Researcher: The target is zinc finger SWIM domain-containing protein 4-like, from Protostomia.

Target sequence: MIVFIVFQDSHPAIADIHWAVALAHSLGRAELQAMLPLLVKNVQCAPVLSDVLRRCCVAAAGCSRARPAPPRPPTPLRPLLEAALRAYASTTHARLAHISPRHYADFVDFLGKARDTFALAHDGPHQFAALLQEIKLKYKGKKKLMFLVKERFG

Starting minibinder: MSVLDELLEEYFKKVEKRIKKAKKEYDPVSVQFYRAAYEVVRFAPKKPPKKSGFRPRLRYYLRRLLRR

Computed backbone of the complex, before any changes:
Amino acid sequence: MIVFIVFQDSHPAIADIHWAVALAHSLGRAELQAMLPLLVKNVQCAPVLSDVLRRCCVAAAGCSRARPAPPRPPTPLRPLLEAALRAYASTTHARLAHISPRHYADFVDFLGKARDTFALAHDGPHQFAALLQEIKLKYKGKKKLMFLVKERFG
Amino acid sequence: MSVLDELLEEYFKKVEKRIKKAKKEYDPVSVQFYRAAYEVVRFAPKKPPKKSGFRPRLRYYLRRLLRR
Repeated sequence: MIVFIVFQDSHPAIADIHWAVALAHSLGRAELQAMLPLLVKNVQCAPVLSDVLRRCCVAAAGCSRARPAPPRPPTPLRPLLEAALRAYASTTHARLAHISPRHYADFVDFLGKARDTFALAHDGPHQFAALLQEIKLKYKGKKKLMFLVKERFG
Repeated sequence: MSVLDELLEEYFKKVEKRIKKAKKEYDPVSVQFYRAAYEVVRFAPKKPPKKSGFRPRLRYYLRRLLRR
């Protein structure tokens, strides 16, 4: 049986998920917080979870979330952040296990989204650096992939 | 039953058909996404705020969901 790996960010149903989240968010923090367990349980797609999180953080931060520091999610959104980070880590390993060269650039773009999401957590940059080091050690024989990873992340 | 409730019922009928089709076509990604949408939309609050302009905009967005 083939186990599917969900990392798509363009499926038609994703817009419906965002619609429902935006509605709950407009009604208040309590309504959004009540929805989070359902999001975490049912949405098993790292880019979608992080995009939901980003949209919620933008609304919470108001008008000035640029450039002295990335906004940190409020405490009620931490379960969503944690779920997104777990999903990024597990999806990264699953994609690499069966990756082909035609997907290297797309995979590196996916890692970029993971880095941005890890940056929202207090110890996130260290966690991402550890993930990146693990990838570099385990897949060092994939020279073109390692070149793209080094080019993107250093 | 409100217009919003009627639109939501129509939406759930369409999503159920899409899940059934995705199962017949062996498309587990679509099954997972449509199930997630079903549960999240079903959970969403049904009483929008009485803020000016909000109900027409909500009705507009829900009609767009039905067209997809």

Modeller: Every structure and binding outcome here comes from computation, not measurement.

Researcher: The first round is E39D. In binder helix 2, E39 rests against target N42. Is the variant an improvement or a regression?

Modeller: A large predicted regression. D39 only grazes target L38 and N42, and binder P28 loses target F4. Aspartate keeps the charge but probably lacks the reach.

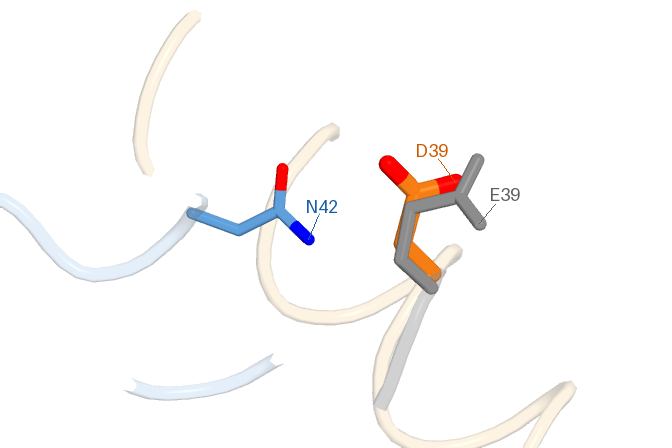
E39D near target N42, with the old side chain gray, the new one orange and target residues blue. These views use one predicted model apiece and draw its polar contacts as dashes; the discussion ignores those that don't recur across predictions.

Researcher: Verdict on L8I+Q32N? L8, in helix 1, has no stable target contact; Q32, in helix 2, meets target V6.

Modeller: Detrimental, by prediction. I8 stays off the target, while N32 touches target F4 and V6. The contacts don't explain the decline, and either mutation could be responsible.

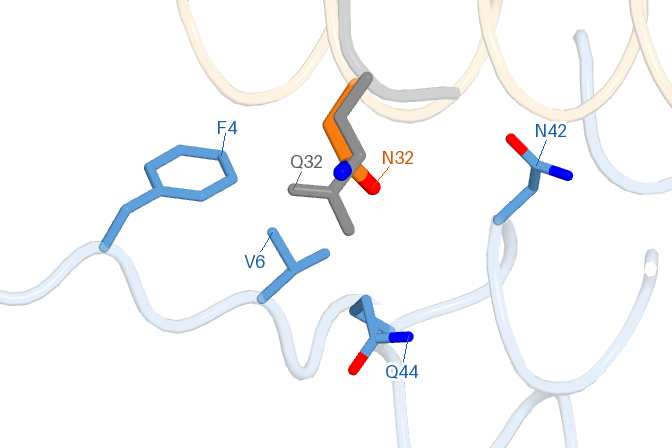
Q32N with target F4, V6, N42 and Q44.

Researcher: A36 in helix 2 sits against target N42 and V43, and R68 at the binder's tail forms a salt bridge with target D16. Would A36I+R68K be worth keeping?

Modeller: No, predicted binding falls sharply, with no reliable placement of the binder. Isoleucine may crowd a tight spot, or lysine may replace arginine poorly.

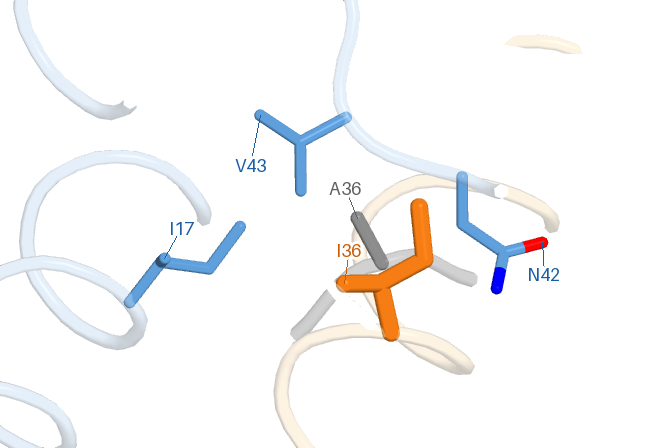
A36I with target I17, N42 and V43.

Researcher: Rate V29N+S30H for affinity. Early in helix 2, V29 touches target F4 and S30 hydrogen-bonds to target H11.

Modeller: Negative, most likely. H30 keeps the modelled hydrogen bond, but N29 merely brushes target F4, I5 and Q8. Binder P28 loses target F4, and binder F33 loses target V48. Weaker nonpolar contact may be the cost.

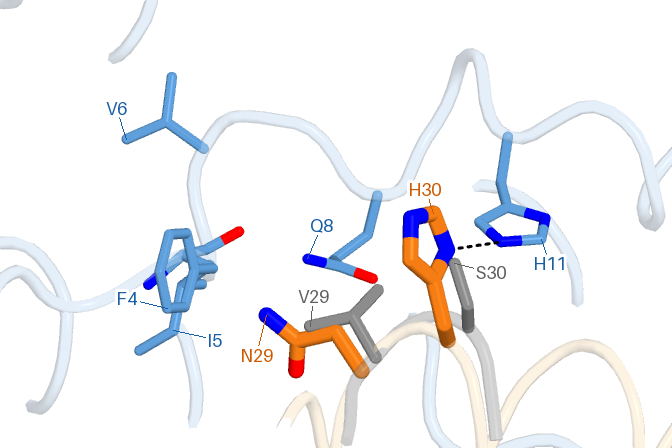
V29N+S30H with target F4, I5, V6, Q8 and H11.

Researcher: Should we expect Y11K+A37G to help? Y11 in helix 1 hydrogen-bonds to target D16; A37 in helix 2 grazes target A13, D16 and I17.

Modeller: No, expect a steep decline, with the binder's position uncertain. Lysine's charge might suit aspartate, but the tyrosine ring is gone, and glycine tends to destabilize helices.

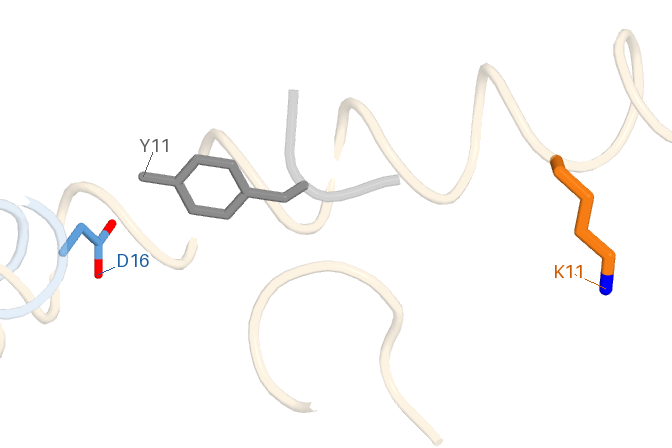
Y11K beside target D16, laid onto the earlier design's pose.

Researcher: Y11L+Q32K changes the binder residues touching target D16 and V6, respectively. Improvement or regression?

Modeller: A large predicted regression, again without a trustworthy pose. Neither lysine nor leucine reproduces Y11's ring and hydroxyl, which may matter, though each came with another mutation.

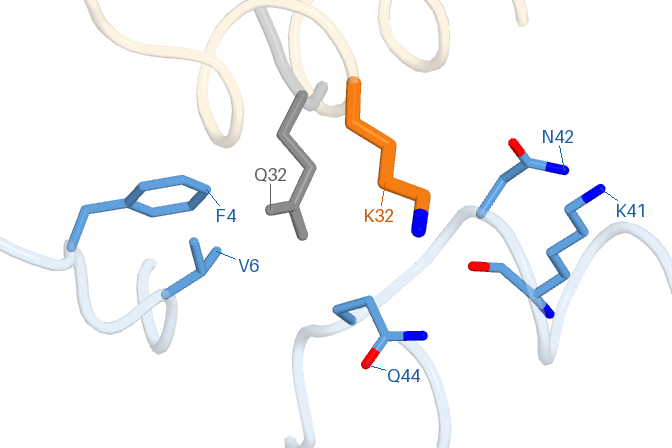
Q32K laid onto the earlier design's pose, with target F4, V6, K41, N42 and Q44.

Researcher: Verdict on V29Y, replacing the valine against target F4?

Modeller: Detrimental in the prediction. Y29 lies against target V6 and H11 instead, and binder P28 also loses F4. As with asparagine, the binder seems to give up its hold on that ring.

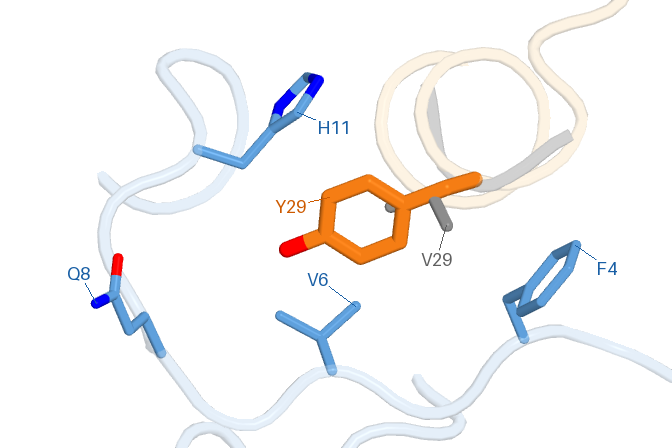
V29Y with target F4, V6, Q8 and H11.

Researcher: V40 in helix 2 contacts target A20, M35 and L39; L65 in helix 3 contacts target D16 and W19. Is V40F+L65A worth adopting?

Modeller: No, predicted binding drops greatly and no dependable pose emerges. Phenylalanine may overfill the space between target helices, while alanine may leave W19 less covered.

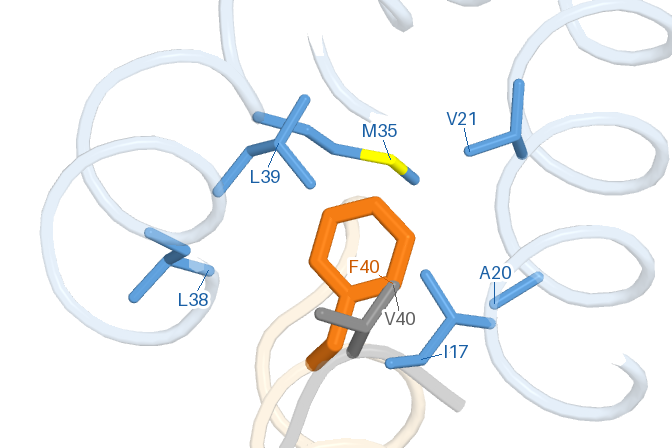
V40F with target I17, A20, V21, M35, L38 and L39.

Researcher: Rate F33V. This helix 2 ring nestles among target V6, Q8, H11, I14, C45 and V48.

Modeller: Strongly negative, most likely. In the model, V33 reaches only target H11 and A13. Valine is hydrophobic but probably too short to fill the pocket.

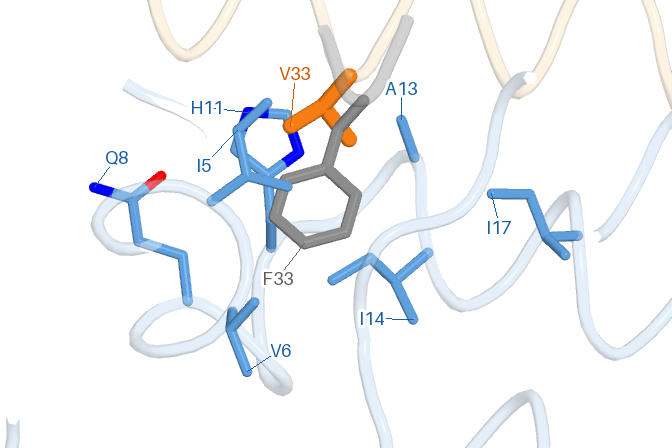
F33V with target I5, V6, Q8, H11, A13, I14 and I17.

Researcher: Should we expect improvement from F33S, in that same pocket?

Modeller: No, expect a decline, though a smaller one. S33 touches only target H11, again leaving the pocket unfilled. Binder V40 gains target I17 and L38 but loses M35. The contacts don't clearly explain why serine fares better than valine.

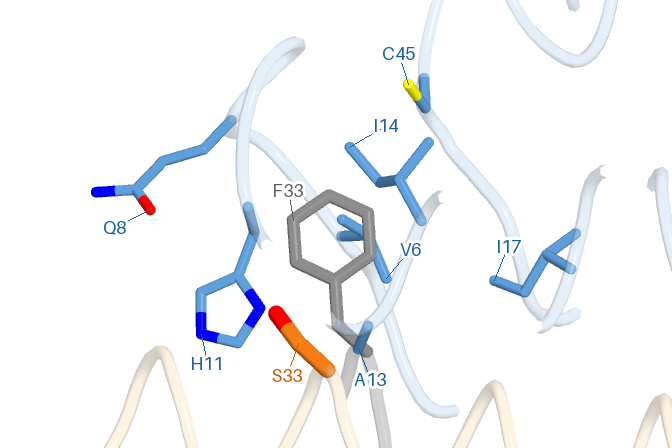
F33S with target V6, Q8, H11, A13, I14, I17 and C45.

Researcher: L65M replaces the leucine against target D16 and W19. Better or worse than the incumbent?

Modeller: Neither; it is predicted to perform on par, so L65 stays. M65 keeps D16 but loses W19, while binder Q32 gains a hydrogen bond to target V43's backbone. These may offset each other.

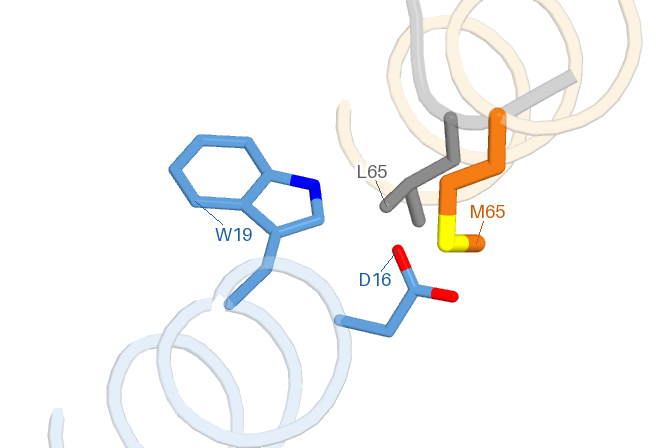
L65M with target D16 and W19.

Researcher: Verdict on P28A+F33L+L65R? P28 in helix 2 touches target F4, F33 fills its pocket, and L65 meets target D16 and W19.

Modeller: Neutral by prediction, so the incumbent stands. The pose shifts: A28 leaves the target, and L33 touches target H11 and I14. R65 forms a salt bridge with target D16 and hydrogen-bonds to target P12's backbone, perhaps compensating for the lost packing.

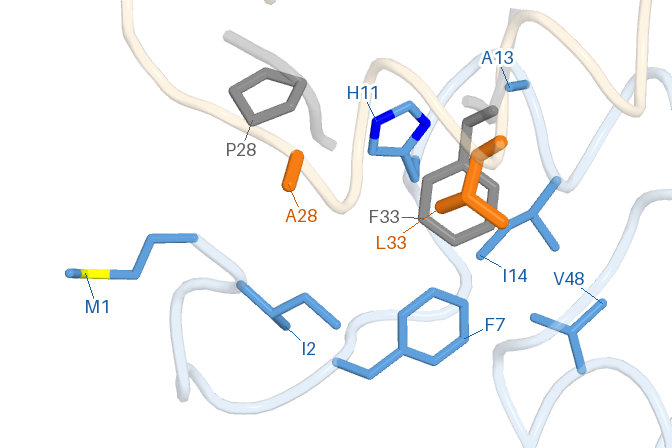
F33L and P28A with target M1, I2, F7, H11, A13, I14 and V48.

Researcher: Y61, in helix 3, only skims target W19. Would Y61Q be worth keeping?

Modeller: Yes, predicted binding improves, making this the incumbent. Q61 lies against W19 and hydrogen-bonds to it, while binder A44 and P45 gain target L23. A slimmer, flexible amide probably fits beside tryptophan better than a rigid ring.

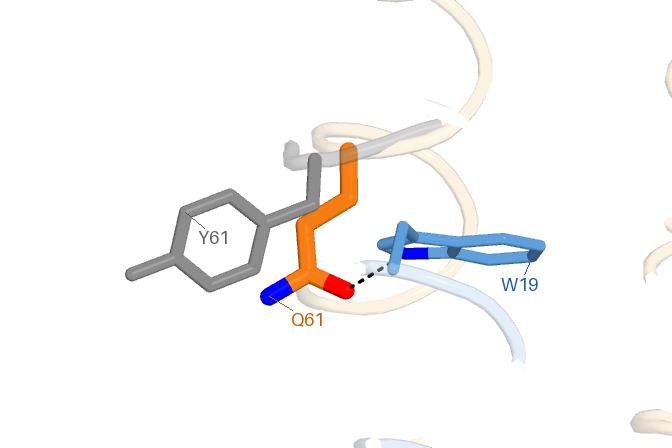
Y61Q with target W19.

Researcher: Rate P45V+P48A. P45, late in helix 2, touches target L23; P48, in the following loop, brushes target L27.

Modeller: Positive, most likely, and both carry forward. V45 is modelled against target W19, while A48 still just brushes L27. Binder E39 and V40 gain target L38, and binder K47 gains target E31. Removing the prolines may let this segment settle differently, but neither mutation is isolated.

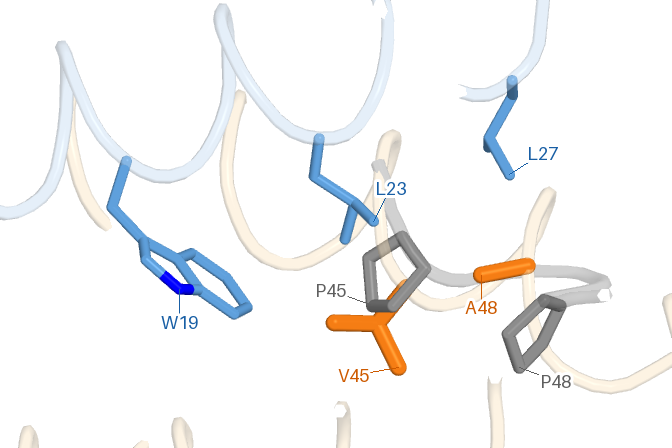
P45V+P48A with target W19, L23 and L27.

Researcher: Should A36I+F43L+R68M improve things? A36 touches target N42, F43 in helix 2 covers target A34, M35 and L38, and R68 pairs with target D16.

Modeller: No, expect a large decline. I36 touches target I2 and N42, L43 loses L38, and M68 meets target A15. Binder R18 takes up a salt bridge with D16, evidently without rescuing the design. Both A36I rounds also replace R68, so the blame remains unassigned.

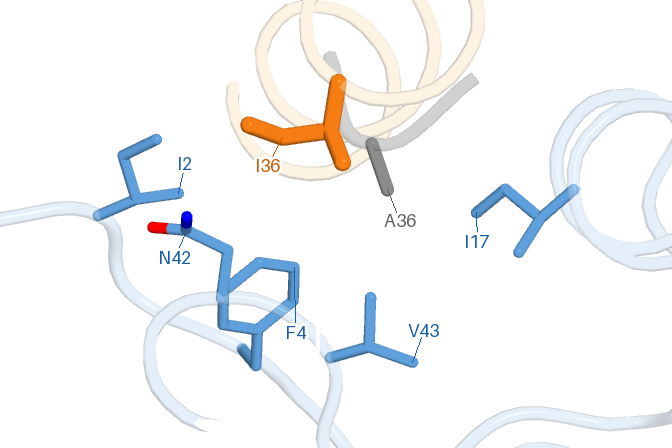
A36I with target I2, F4, I17, N42 and V43.

Researcher: Q32V+V40L+V41H lies within helix 2. Q32 hydrogen-bonds to target Q44's backbone, V40 contacts target I17, A20, M35, L38 and L39, and V41 touches target D16 and W19. Improvement or regression?

Modeller: A predicted improvement, and all three join the incumbent. V32 meets target F4 and V6, L40 keeps valine's partners except A20, and H41 lies against target D16 and A20. Plausibly, valine and leucine suit their greasy surroundings and histidine suits the acidic neighbour, though their contributions can't be separated.

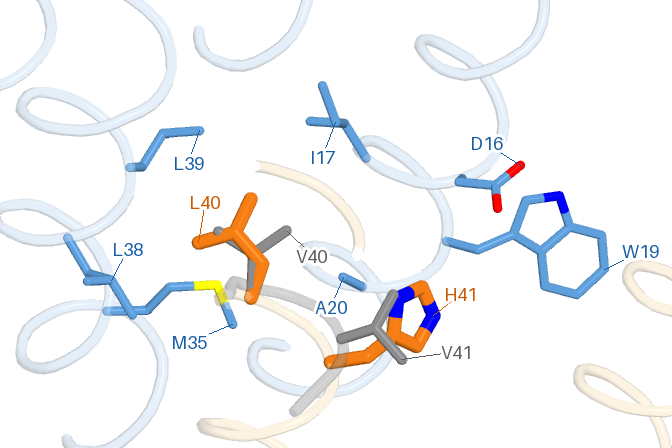
V40L and V41H with target D16, I17, W19, A20, M35, L38 and L39.

Researcher: Verdict on D5E+V32Q+R57E? D5 in helix 1 has no stable target contact, V32 touches target F4 and V6, and R57 in helix 3 touches target S26.

Modeller: Detrimental, as predicted here. Neither glutamate holds the target. Q32 hydrogen-bonds to target Q44, but binder F33 loses target V6 and V48. The lost nonpolar contact may outweigh that bond, and the charge reversal could contribute.

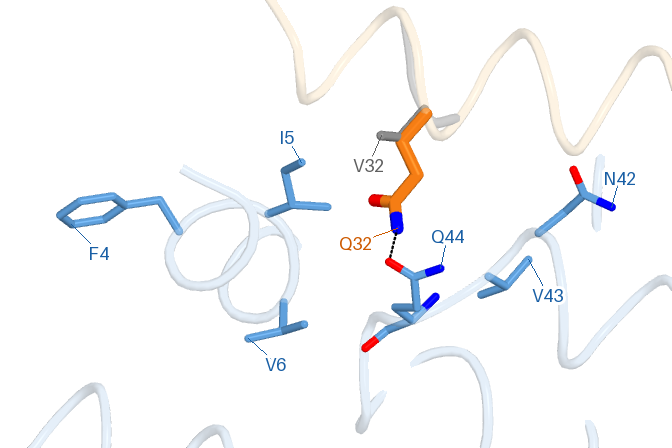
V32Q with target F4, I5, V6, N42, V43 and Q44.

Researcher: Would F33L+H41M+R57E be worth adopting? F33 contacts target V6, H11, I14, C45 and V48; H41 meets target D16 and A20; R57 touches target S26.

Modeller: No, predicted binding falls sharply. L33 touches only target I5 and H11, M41 trades D16 for target W19, and E57 loses contact. Leucine was tolerated earlier alongside P28A+L65R in a shifted pose, so its effect may depend on context, or the other mutations may be responsible.

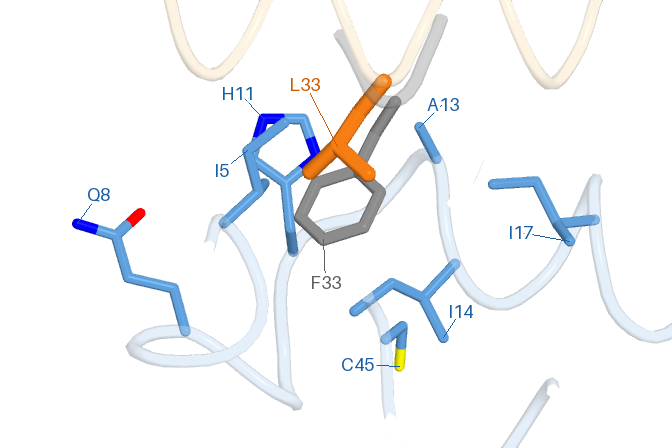
F33L with target I5, Q8, H11, A13, I14, I17 and C45.

Researcher: Which design is best overall?

Modeller: The one carrying Q32V+V40L+V41H+P45V+P48A+Y61Q. It is predicted to bind far better than the start, with a confidently modelled interface.

Its sequence: MSVLDELLEEYFKKVEKRIKKAKKEYDPVSVVFYRAAYELHRFAVKKAPKKSGFRPRLRYQLRRLLRR

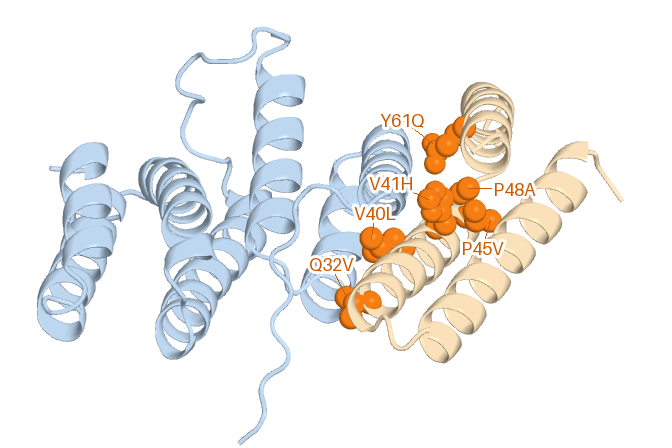
The final complex, with the target pale blue, the binder pale orange and side chains that differ from the start as orange spheres.

Researcher: What does this target want from a binder?

Modeller: The predictions favor a largely hydrophobic helix 2. Binder P28, V29 and V32 cover target F4, and the F33 ring fills the pocket around target I14, C45 and V48. Binder L40 and F43 cover target M35 and L38, while position 39 needs glutamate's reach to target N42.

Target D16 appears to suit polar partners, here binder Y11, H41 and R68. Target W19 favors glutamine over tyrosine at binder position 61, with leucine or methionine about equal at 65.

The predictions discourage small residues at binder position 33, aspartate at 39 and tyrosine at 29. Extra bulk at 36, an aromatic at 40, glutamate at 57 and replacing Y11 or R68 also look risky, though that evidence comes only from combined mutations.